# Mutating a minibinder against a Streptomycetaceae restriction endonuclease

The target was a restriction endonuclease from Streptomycetaceae, or possibly one domain of it.

Target sequence: MPEVPYDELRWETVLSVAGQLAEQPAGHGRVLSGVAVEFPTAPGGLAPDLAVLAPDAVRGERGRFGADAVEAVLEVARPGLAEAGRAYAQGGVPLYVVVDPVAAVCTVHTAPAPEGVYREAERVPFGNDLFLPLGGRTVVLRTDPFPGPFPTPGTD

Starting binder sequence: PPLTRAERRQIRRGTEVYLRRREPELRRAIESGDEAALRRILRQVRDEQLGYAPGESARRPPRSPYGRRRRERYMENPEFLDILEEVLDEFRRQ

Predicted structure:
Amino acid sequence: MPEVPYDELRWETVLSVAGQLAEQPAGHGRVLSGVAVEFPTAPGGLAPDLAVLAPDAVRGERGRFGADAVEAVLEVARPGLAEAGRAYAQGGVPLYVVVDPVAAVCTVHTAPAPEGVYREAERVPFGNDLFLPLGGRTVVLRTDPFPGPFPTPGTD
Amino acid sequence: PPLTRAERRQIRRGTEVYLRRREPELRRAIESGDEAALRRILRQVRDEQLGYAPGESARRPPRSPYGRRRRERYMENPEFLDILEEVLDEFRRQ
């Protein structure tokens, strides 16, 4: 069977996460995909696959949110994420999730440090729930609907 | 095979979150001693733990292959339901 293109894996993952967040009780702000956020070490901005904003987040004078407005970032694994991850940590983003649908694993990063690392990381294989500290609450994301790199046969 | 320590932690964490999502209904059932309501809540939490979406029929296997594996794994182990009951009992004592 032909391999699923990366852009489909990315979009299906983002769509699933955004939908799950929208169904949960209030306590987080807007959920955006592909919207540029300014970070201290990336002043031209980065556009994470998904950003969860604080409820009272506002855009700055240049029309972009700053890193302090971001409660969480999610990225679907791709080349070049190391630089983005450093920027998120240096910006103090409290929660950074990397979803790798090819390896079928999530990595949950917390405890950002100014030198550009997250001090904590938890690897969670697909099929297990993610328990994410978001805005002082624990949010659950199910990973069982996340796509894989090959088409899934029909449901039995 | 028995559930691993990691699996038991995952089930406990999930049960706590899923029960907390139902806290108004759960609190009413606990305060009134409504055992039928408590059983209904626990079945809903069980189904979420087995990988079913809200409103999805538990009479069919989950659509996801990851969900099917999770359901099979948990339903083969009596510890799964025991953990759900234990966490519910903890909520009742609050």
């Amino acid at each position: 069977m032909p391999e699923v293109p990366y852009d489909e894996l990315r979009w299906e993952t983002v769509l699933s996460v955004a939908g799950q967040l929208a169904e949960q009780p209030a306590g987080h702000g807007r959920v955006l995909s592909g919207v540029a956020v300014e970070f201290p070490t990336a002043p031209g901005g980065l556009a994470p696959d998904l950003a969860v904003l604080a409820p009272d987040a506002v855009r700055g004078e240049r029309g972009r949110f700053g890193a302090d407005a971001v409660e969480a970032v999610l990225e679907v694994a791709r080349p070049g994420l190391a630089e983005a991850g450093r920027a998120y940590a240096q910006g103090g983003v409290p929660l950074y999730v990397v979803v790798d649908p090819v390896a079928a694993v999530c990595t949950v990063h917390t405890a950002p440090a100014p030198e550009g690392v997250y001090r904590e990381a938890e690897r969670v294989p697909f099929g297990n729930d993610l328990f994410l500290p978001l805005g002082g609450r624990t949010v659950v994301l199910r990973t069982d609907p996340f796509p894989g790199p090959f088409p899934t046969p029909g449901t039995d | 095979p028995p559930l691993t320590r990691a699996e038991r932690r995952q089930i406990r964490r999930g049960t706590e979150v899923y029960l907390r999502r139902r806290e108004p209904e759960l609190r009413r059932a606990i305060e009134s001693g409504d055992e039928a309501a408590l059983r209904r809540i626990l079945r809903q939490v069980r189904d979420e733990q087995l990988g079913y979406a809200p409103g999805e029929s538990a009479r069919r296997p989950p659509r996801s292959p990851y969900g099917r594996r999770r359901r099979e794994r948990y339903m083969e182990n009596p510890e799964f339901l025991d953990i759900l009951e234990e966490v519910l009992d903890e909520f009742r004592r609050q």

All structures and binding changes described here were computed predictions, not experimental observations.

## Step 1: Y18->L + A58->S

In the starting binder, Y18 on helix 1 hydrogen-bonded to target D129 and rested against target V140, while loop residue A58 had no lasting contact. Predicted binding by the Y18->L + A58->S variant trailed that of the parent sequence, which was kept. The variant could not be placed reliably on the target. Losing the tyrosine's ring and hydroxyl may have mattered, but the two mutations were not separated.

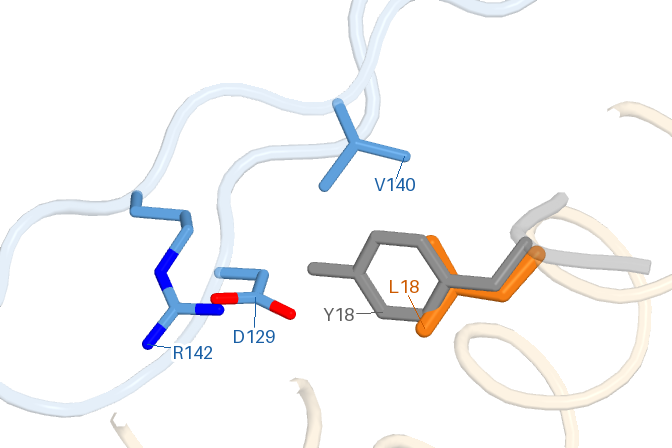
Binder Y18->L, with the old side chain in gray, the new one in orange, and target D129, V140 and R142 in blue. Each close-up shows one of several predicted models, with close polar atoms joined by dashes; the description keeps to bonds found in a majority of the models.

## Step 2: R21->Q + P65->L

Binder R21 lay against target Q24 and hydrogen-bonded to it; binder P65, on helix 3, had no steady partner. With R21->Q + P65->L, modelled binding was about flat versus the parent sequence, and neither mutation was kept. Q21 only grazed target V140, and L65 grazed target T152, suggesting that the bond to Q24 contributed little.

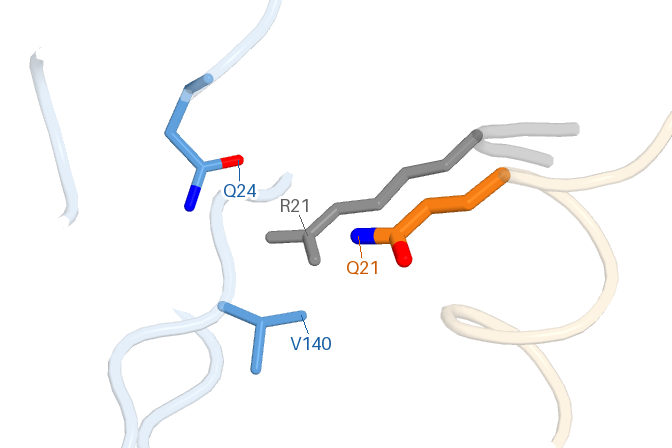
Binder R21->Q with target Q24 and V140.

## Step 3: Q44->E

Q44, on the binder's helix 2, made no stable target contact. The prediction was that Q44->E would leave binding essentially untouched, and the parent sequence stayed. E44 was also clear of the target, which probably explained why the added charge was tolerated. Binder R21 lost its hydrogen bond to target Q24 at no evident cost.

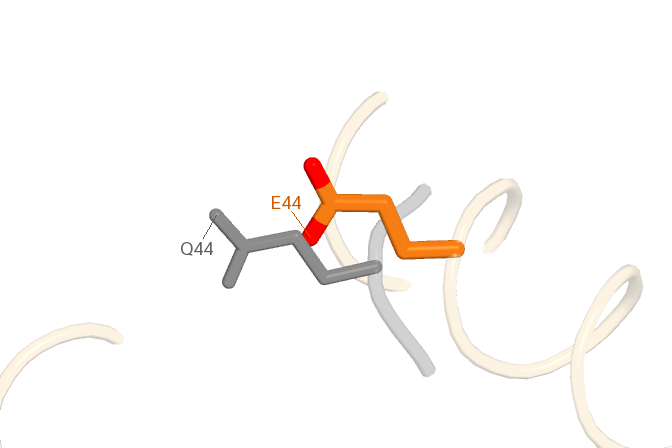
Binder Q44->E, with no target residue near enough to draw.

## Step 4: Q10->V

Binder Q10, on helix 1, sat against target F131. Here Q10->V sharply lowered predicted binding and was dropped. No dependable model of the complex emerged, so contacts could not explain the loss. Despite its aromatic neighbor, the position may have needed glutamine's particular shape or polar amide.

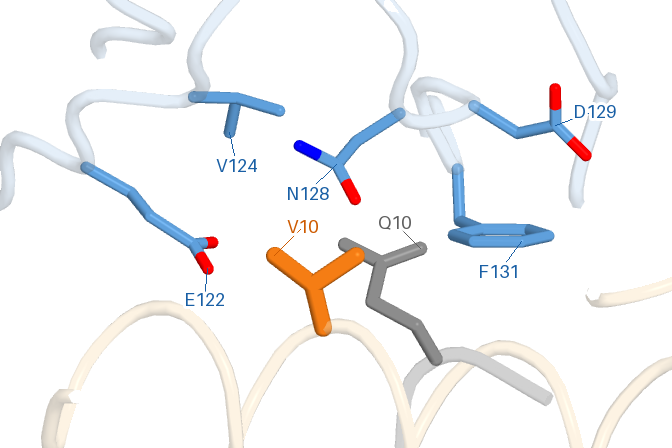
Binder Q10->V with target E122, V124, N128, D129 and F131.

## Step 5: Q10->M + R21->K

Binder Q10 touched target F131, and binder R21 hydrogen-bonded to target Q24. Computed binding by the Q10->M + R21->K variant fell short of that of the parent sequence, which remained in place. The bound arrangement was uncertain. Methionine approximates glutamine's length but lacks its amide, a possible cause, although the lysine could also have contributed.

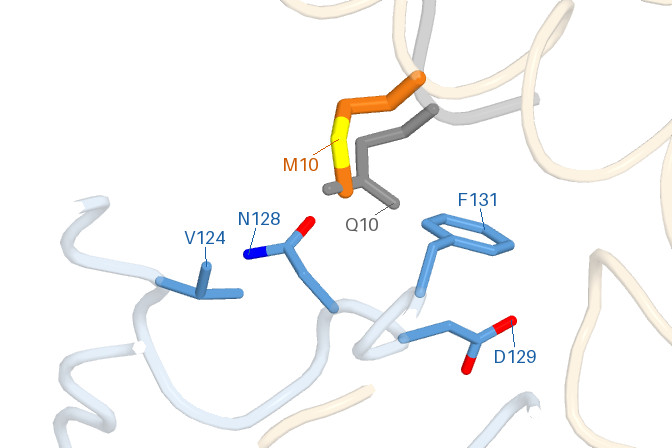
Binder Q10->M with target V124, N128, D129 and F131.

## Step 6: A6->F

A6, near the start of the binder's helix 1, had no consistent contact with the target. With A6->F, predicted binding was far up, and this variant became the parent sequence. F6 lay across target V124, P125 and N128, and binder R9 gained a salt bridge to target E122. The large ring probably buried a partly hydrophobic patch that alanine's methyl group could not reach.

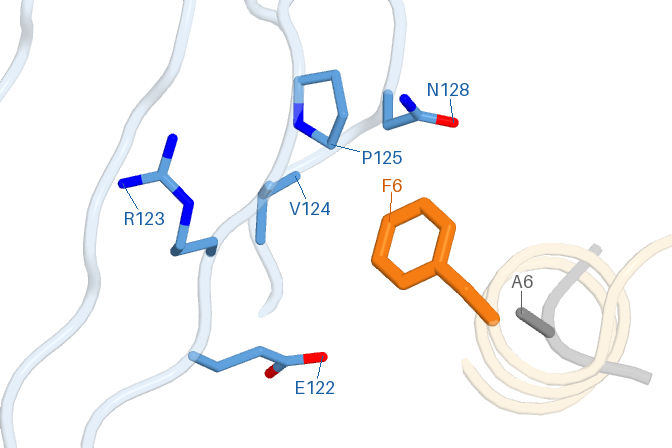
Binder A6->F with target E122, R123, V124, P125 and N128.

## Step 7: F6->Y + R21->M

Binder F6 covered target V124, P125 and N128, while binder R21 hydrogen-bonded to target Q24. Making F6->Y + R21->M was expected to compromise binding, so the parent sequence was retained. Y6 kept only the N128 contact, M21 brushed target V140, and the salt bridge from binder R9 to target E122 disappeared, among other shifts. The added hydroxyl may have suited the nonpolar patch poorly, though its effect was not isolated.

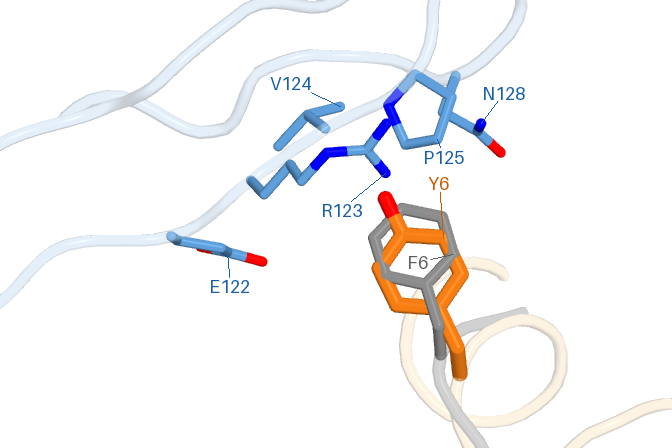
Binder F6->Y with target V124, P125, N128 and their neighbors.

## Step 8: V17->D + R68->Q

In the parent sequence, V17 leaned on target T138 and R68 just reached target T155. Here V17->D + R68->Q greatly lowered modelled binding and was discarded. D17 lay against target V140, and Q68 had no stable contact. Pressing a carboxylate against a hydrophobic side chain was the likelier problem, since it sheds water without gaining a polar partner.

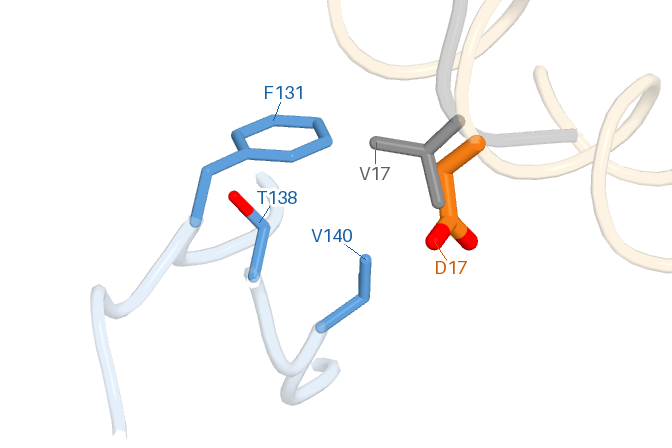
Binder V17->D with target F131, T138 and V140.

## Step 9: Y18->L + P65->R

Binder Y18 hydrogen-bonded to target D129, and binder P65 had no regular partner. Predicted binding by the Y18->L + P65->R variant lagged behind that of the parent sequence, which was kept. R65 reached target D156, but L18 made no lasting contact, and binder R70 lost its salt bridge to target D129. Leaving that aspartate without either partner may have outweighed the new contact.

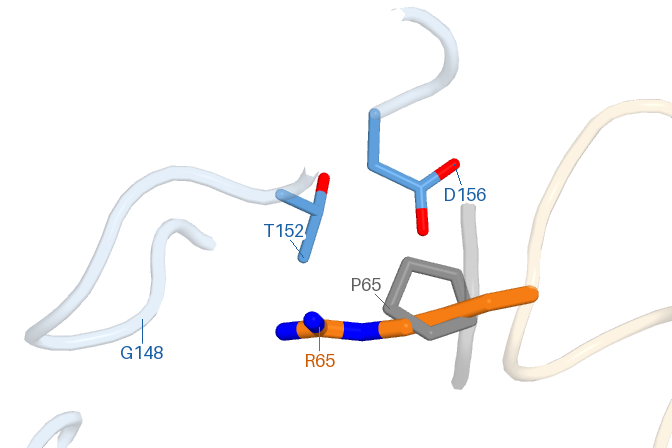
Binder P65->R with target G148, T152 and D156.

## Step 10: Q49->R + G67->A

Binder Q49, on helix 2, had no steady contact, and G67, on helix 3, skimmed target D144. With Q49->R + G67->A, computed binding was up, and both mutations joined F6 in the parent sequence. R49 formed a salt bridge with target D129, which lost its hydrogen bond from binder Y18, and A67 settled against target D144. Charge pairing, added packing and alanine's greater helix propensity could each have helped; neither mutation was added alone.

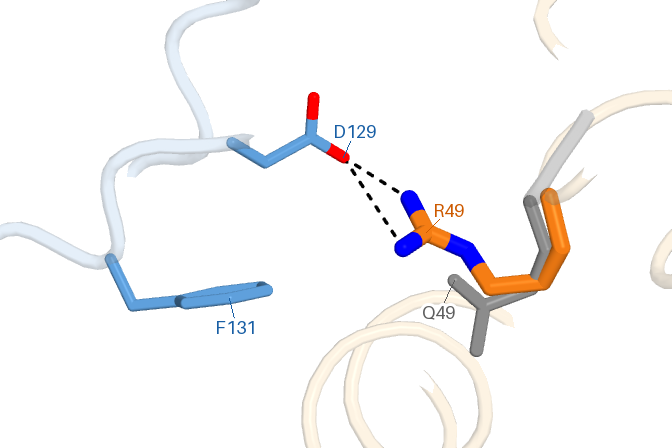
Binder Q49->R with target D129 and F131.

## Step 11: R70->H

Binder R70 hydrogen-bonded to the backbone of target G127 and formed a salt bridge with target D129, although it lay near the positive target R142. The prediction was that R70->H would impair binding, and arginine was kept. H70 rested on target D144 instead. Shorter and mostly uncharged, histidine probably could not replace arginine's polar bonds, which seemed worth more than any relief from repulsion.

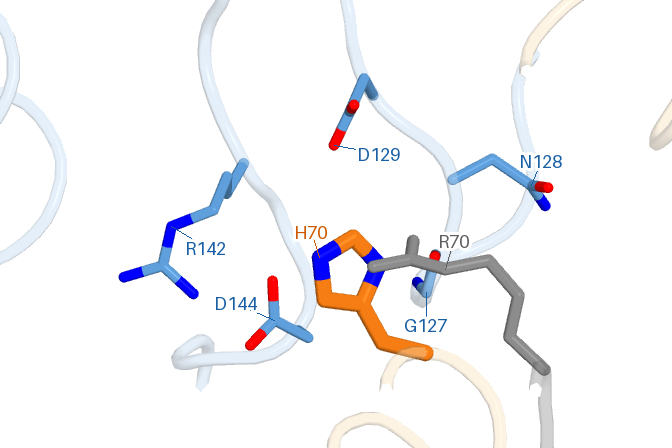
Binder R70->H with target G127, N128, D129, R142 and D144.

## Step 12: F6->E + Y66->Q

Binder F6 lay on target V124, P125 and N128. Binder Y66 contacted target F126, G127 and D144 and hydrogen-bonded to the backbone of target P149. Here F6->E + Y66->Q lowered predicted binding steeply, and neither was kept. The binder shifted on the target, with E6 only grazing target R123 and Q66 meeting target A104. Removing both rings probably stripped packing from two separate patches.

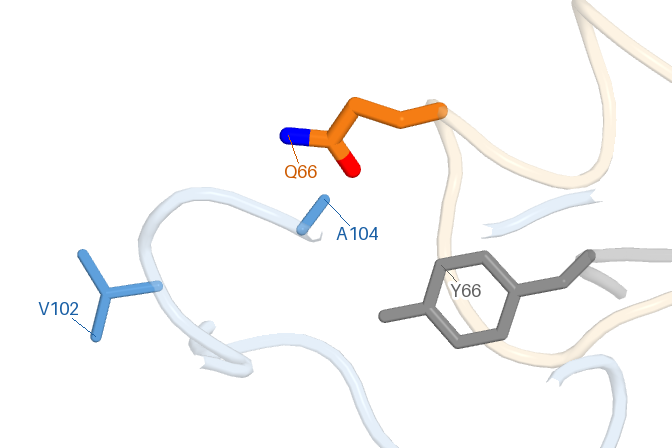
Binder Y66->Q with target V102 and A104, the old binder overlaid on the new pose.

## Step 13: F6->E + R49->Q

In the parent sequence, F6 covered the patch around target V124, and R49 paired with target D129. Modelled binding by the F6->E + R49->Q variant fell far behind, and the pair was dropped. E6 sat near the similarly negative target E122, and Q49 had no stable contact. Repulsion probably compounded the loss of the ring and the salt bridge, though each mutation's share was unresolved.

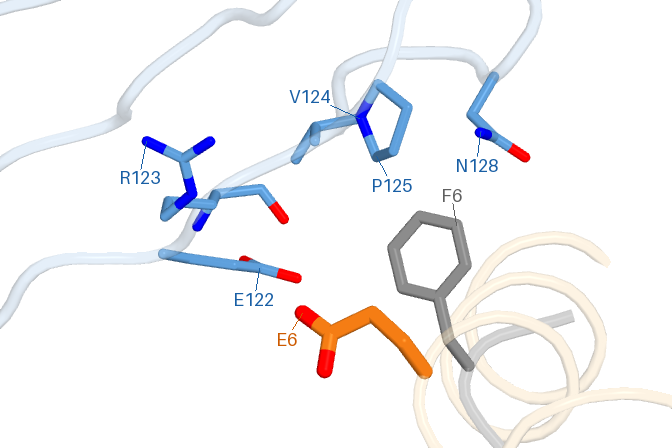
Binder F6->E with target E122, R123, V124, P125 and N128.

## Step 14: Q10->F + Y66->F

Binder Q10 now touched target N128 and hydrogen-bonded to the backbone of target D129. Binder Y66 lay against target F126, G127 and D144 and bonded to the backbone of target P149. With Q10->F + Y66->F, expected binding was far down versus the parent sequence, which stayed. No trustworthy placement was obtained. Phenylalanine's side chain can form neither hydrogen bond, a plausible cause that could not be assigned to one position.

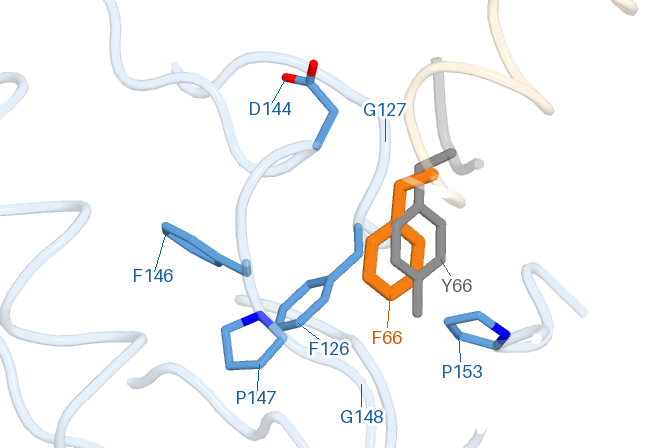
Binder Y66->F with target F126, G127, D144, F146 and nearby residues.

## Step 15: R13->I

Binder R13, on helix 1, formed a salt bridge with target E122 and lay against target F131. Making R13->I was predicted to leave binding about unchanged, and it was not adopted. I13 preserved the F131 contact, while binder R9 took over the salt bridge to E122. That handover may have offset the missing charge.

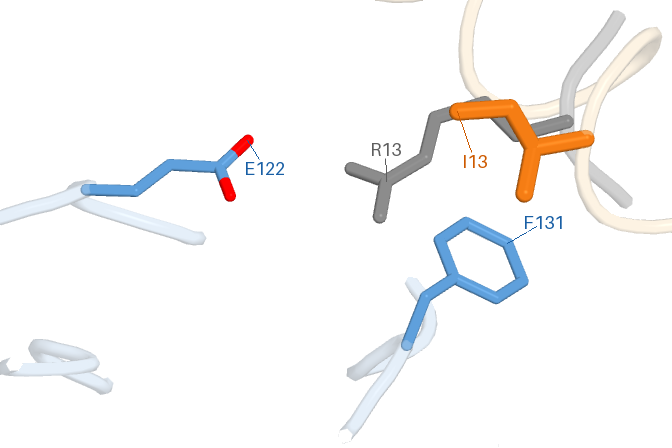
Binder R13->I with target E122 and F131.

## Step 16: E48->I

Binder E48, on helix 2, placed its negative charge close to target D129. Here E48->I held computed binding roughly steady, leaving the parent sequence as it was. I48 made no persistent contact. The like-charge pairing vanished and contacts appeared elsewhere, including binder Y18 with target V140, so the contacts did not explain the lack of gain.

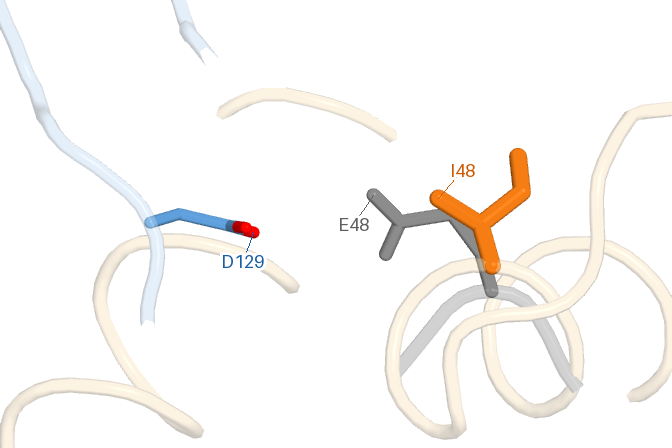
Binder E48->I with target D129.

## Step 17: Q10->A + V17->F

Binder Q10 engaged target N128 and the D129 backbone, while binder V17 nestled against target F131, T138 and V140. Predicted binding by the Q10->A + V17->F variant trailed that of the parent sequence by a wide margin, and it was discarded. A10 scarcely reached N128, F17 kept valine's three partners, and binder R70 lost its salt bridge to D129. The missing amide, the ring's bulk or both may have been responsible.

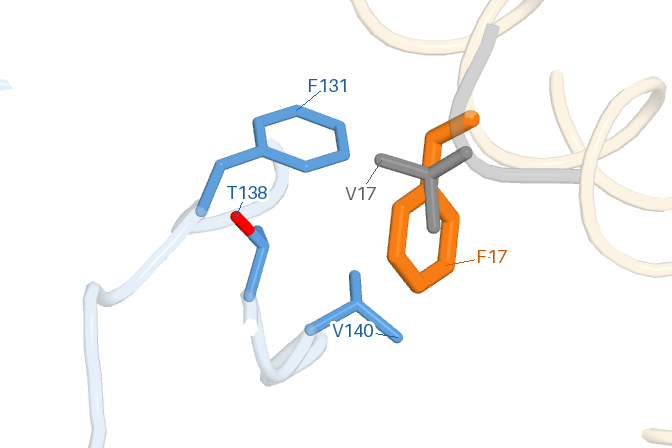
Binder V17->F with target F131, T138 and V140.

## Step 18: Q10->K

Binder Q10 lay beside target N128, hydrogen-bonded to the backbone of target D129. Here Q10->K strongly lowered modelled binding and was not kept. The complex was too uncertain to assign new contacts. Lysine is long and polar but cannot accept a hydrogen bond through its side chain, so, like the other replacements here, it probably could not stand in for glutamine's neutral amide.

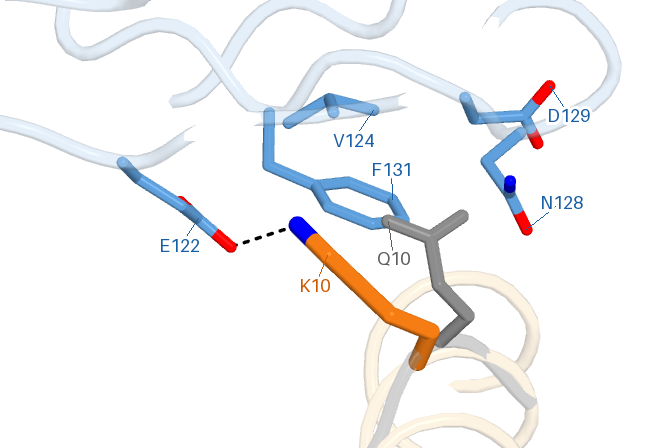
Binder Q10->K with target E122, V124, N128, D129 and F131.

## Final sequence and design guidance

The best design carried A6->F + Q49->R + G67->A. It was predicted to bind far better than the starting binder, with a confidently modelled interface.

Final binder sequence: PPLTRFERRQIRRGTEVYLRRREPELRRAIESGDEAALRRILRQVRDERLGYAPGESARRPPRSPYARRRRERYMENPEFLDILEEVLDEFRRQ

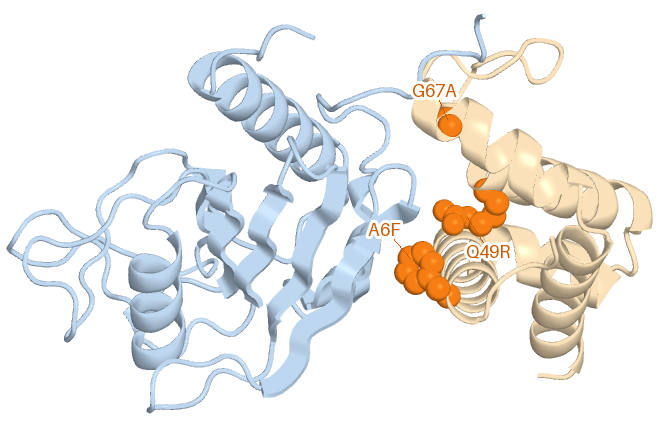
The whole final complex, with the target in pale blue, the binder in pale orange, and side chains that differ from the start as orange spheres.

On the binder's helix 1, the predictions favored phenylalanine at position 6 to cover target V124, P125 and N128, and glutamine at 10 to bond with the backbone of target D129. A compact hydrophobic residue at 17 appeared to suit target F131, T138 and V140, although that position was only mutated alongside others.

On helices 2 and 3, they favored arginine at binder position 70, reaching target G127 and D129, and the combination of arginine at 49 and alanine at 67, facing target D129 and D144 respectively. Binder tyrosines 18 and 66 also seemed worth keeping, again on evidence from paired mutations. Binder positions 13, 21, 44, 48 and 65 each tolerated a replacement without predicted gain.

The predictions argued against replacing binder Q10 or exchanging R70 for histidine. Less directly, they disfavored acidic residues at binder positions 6 and 17, an added hydroxyl at 6, and a bulky ring at 17.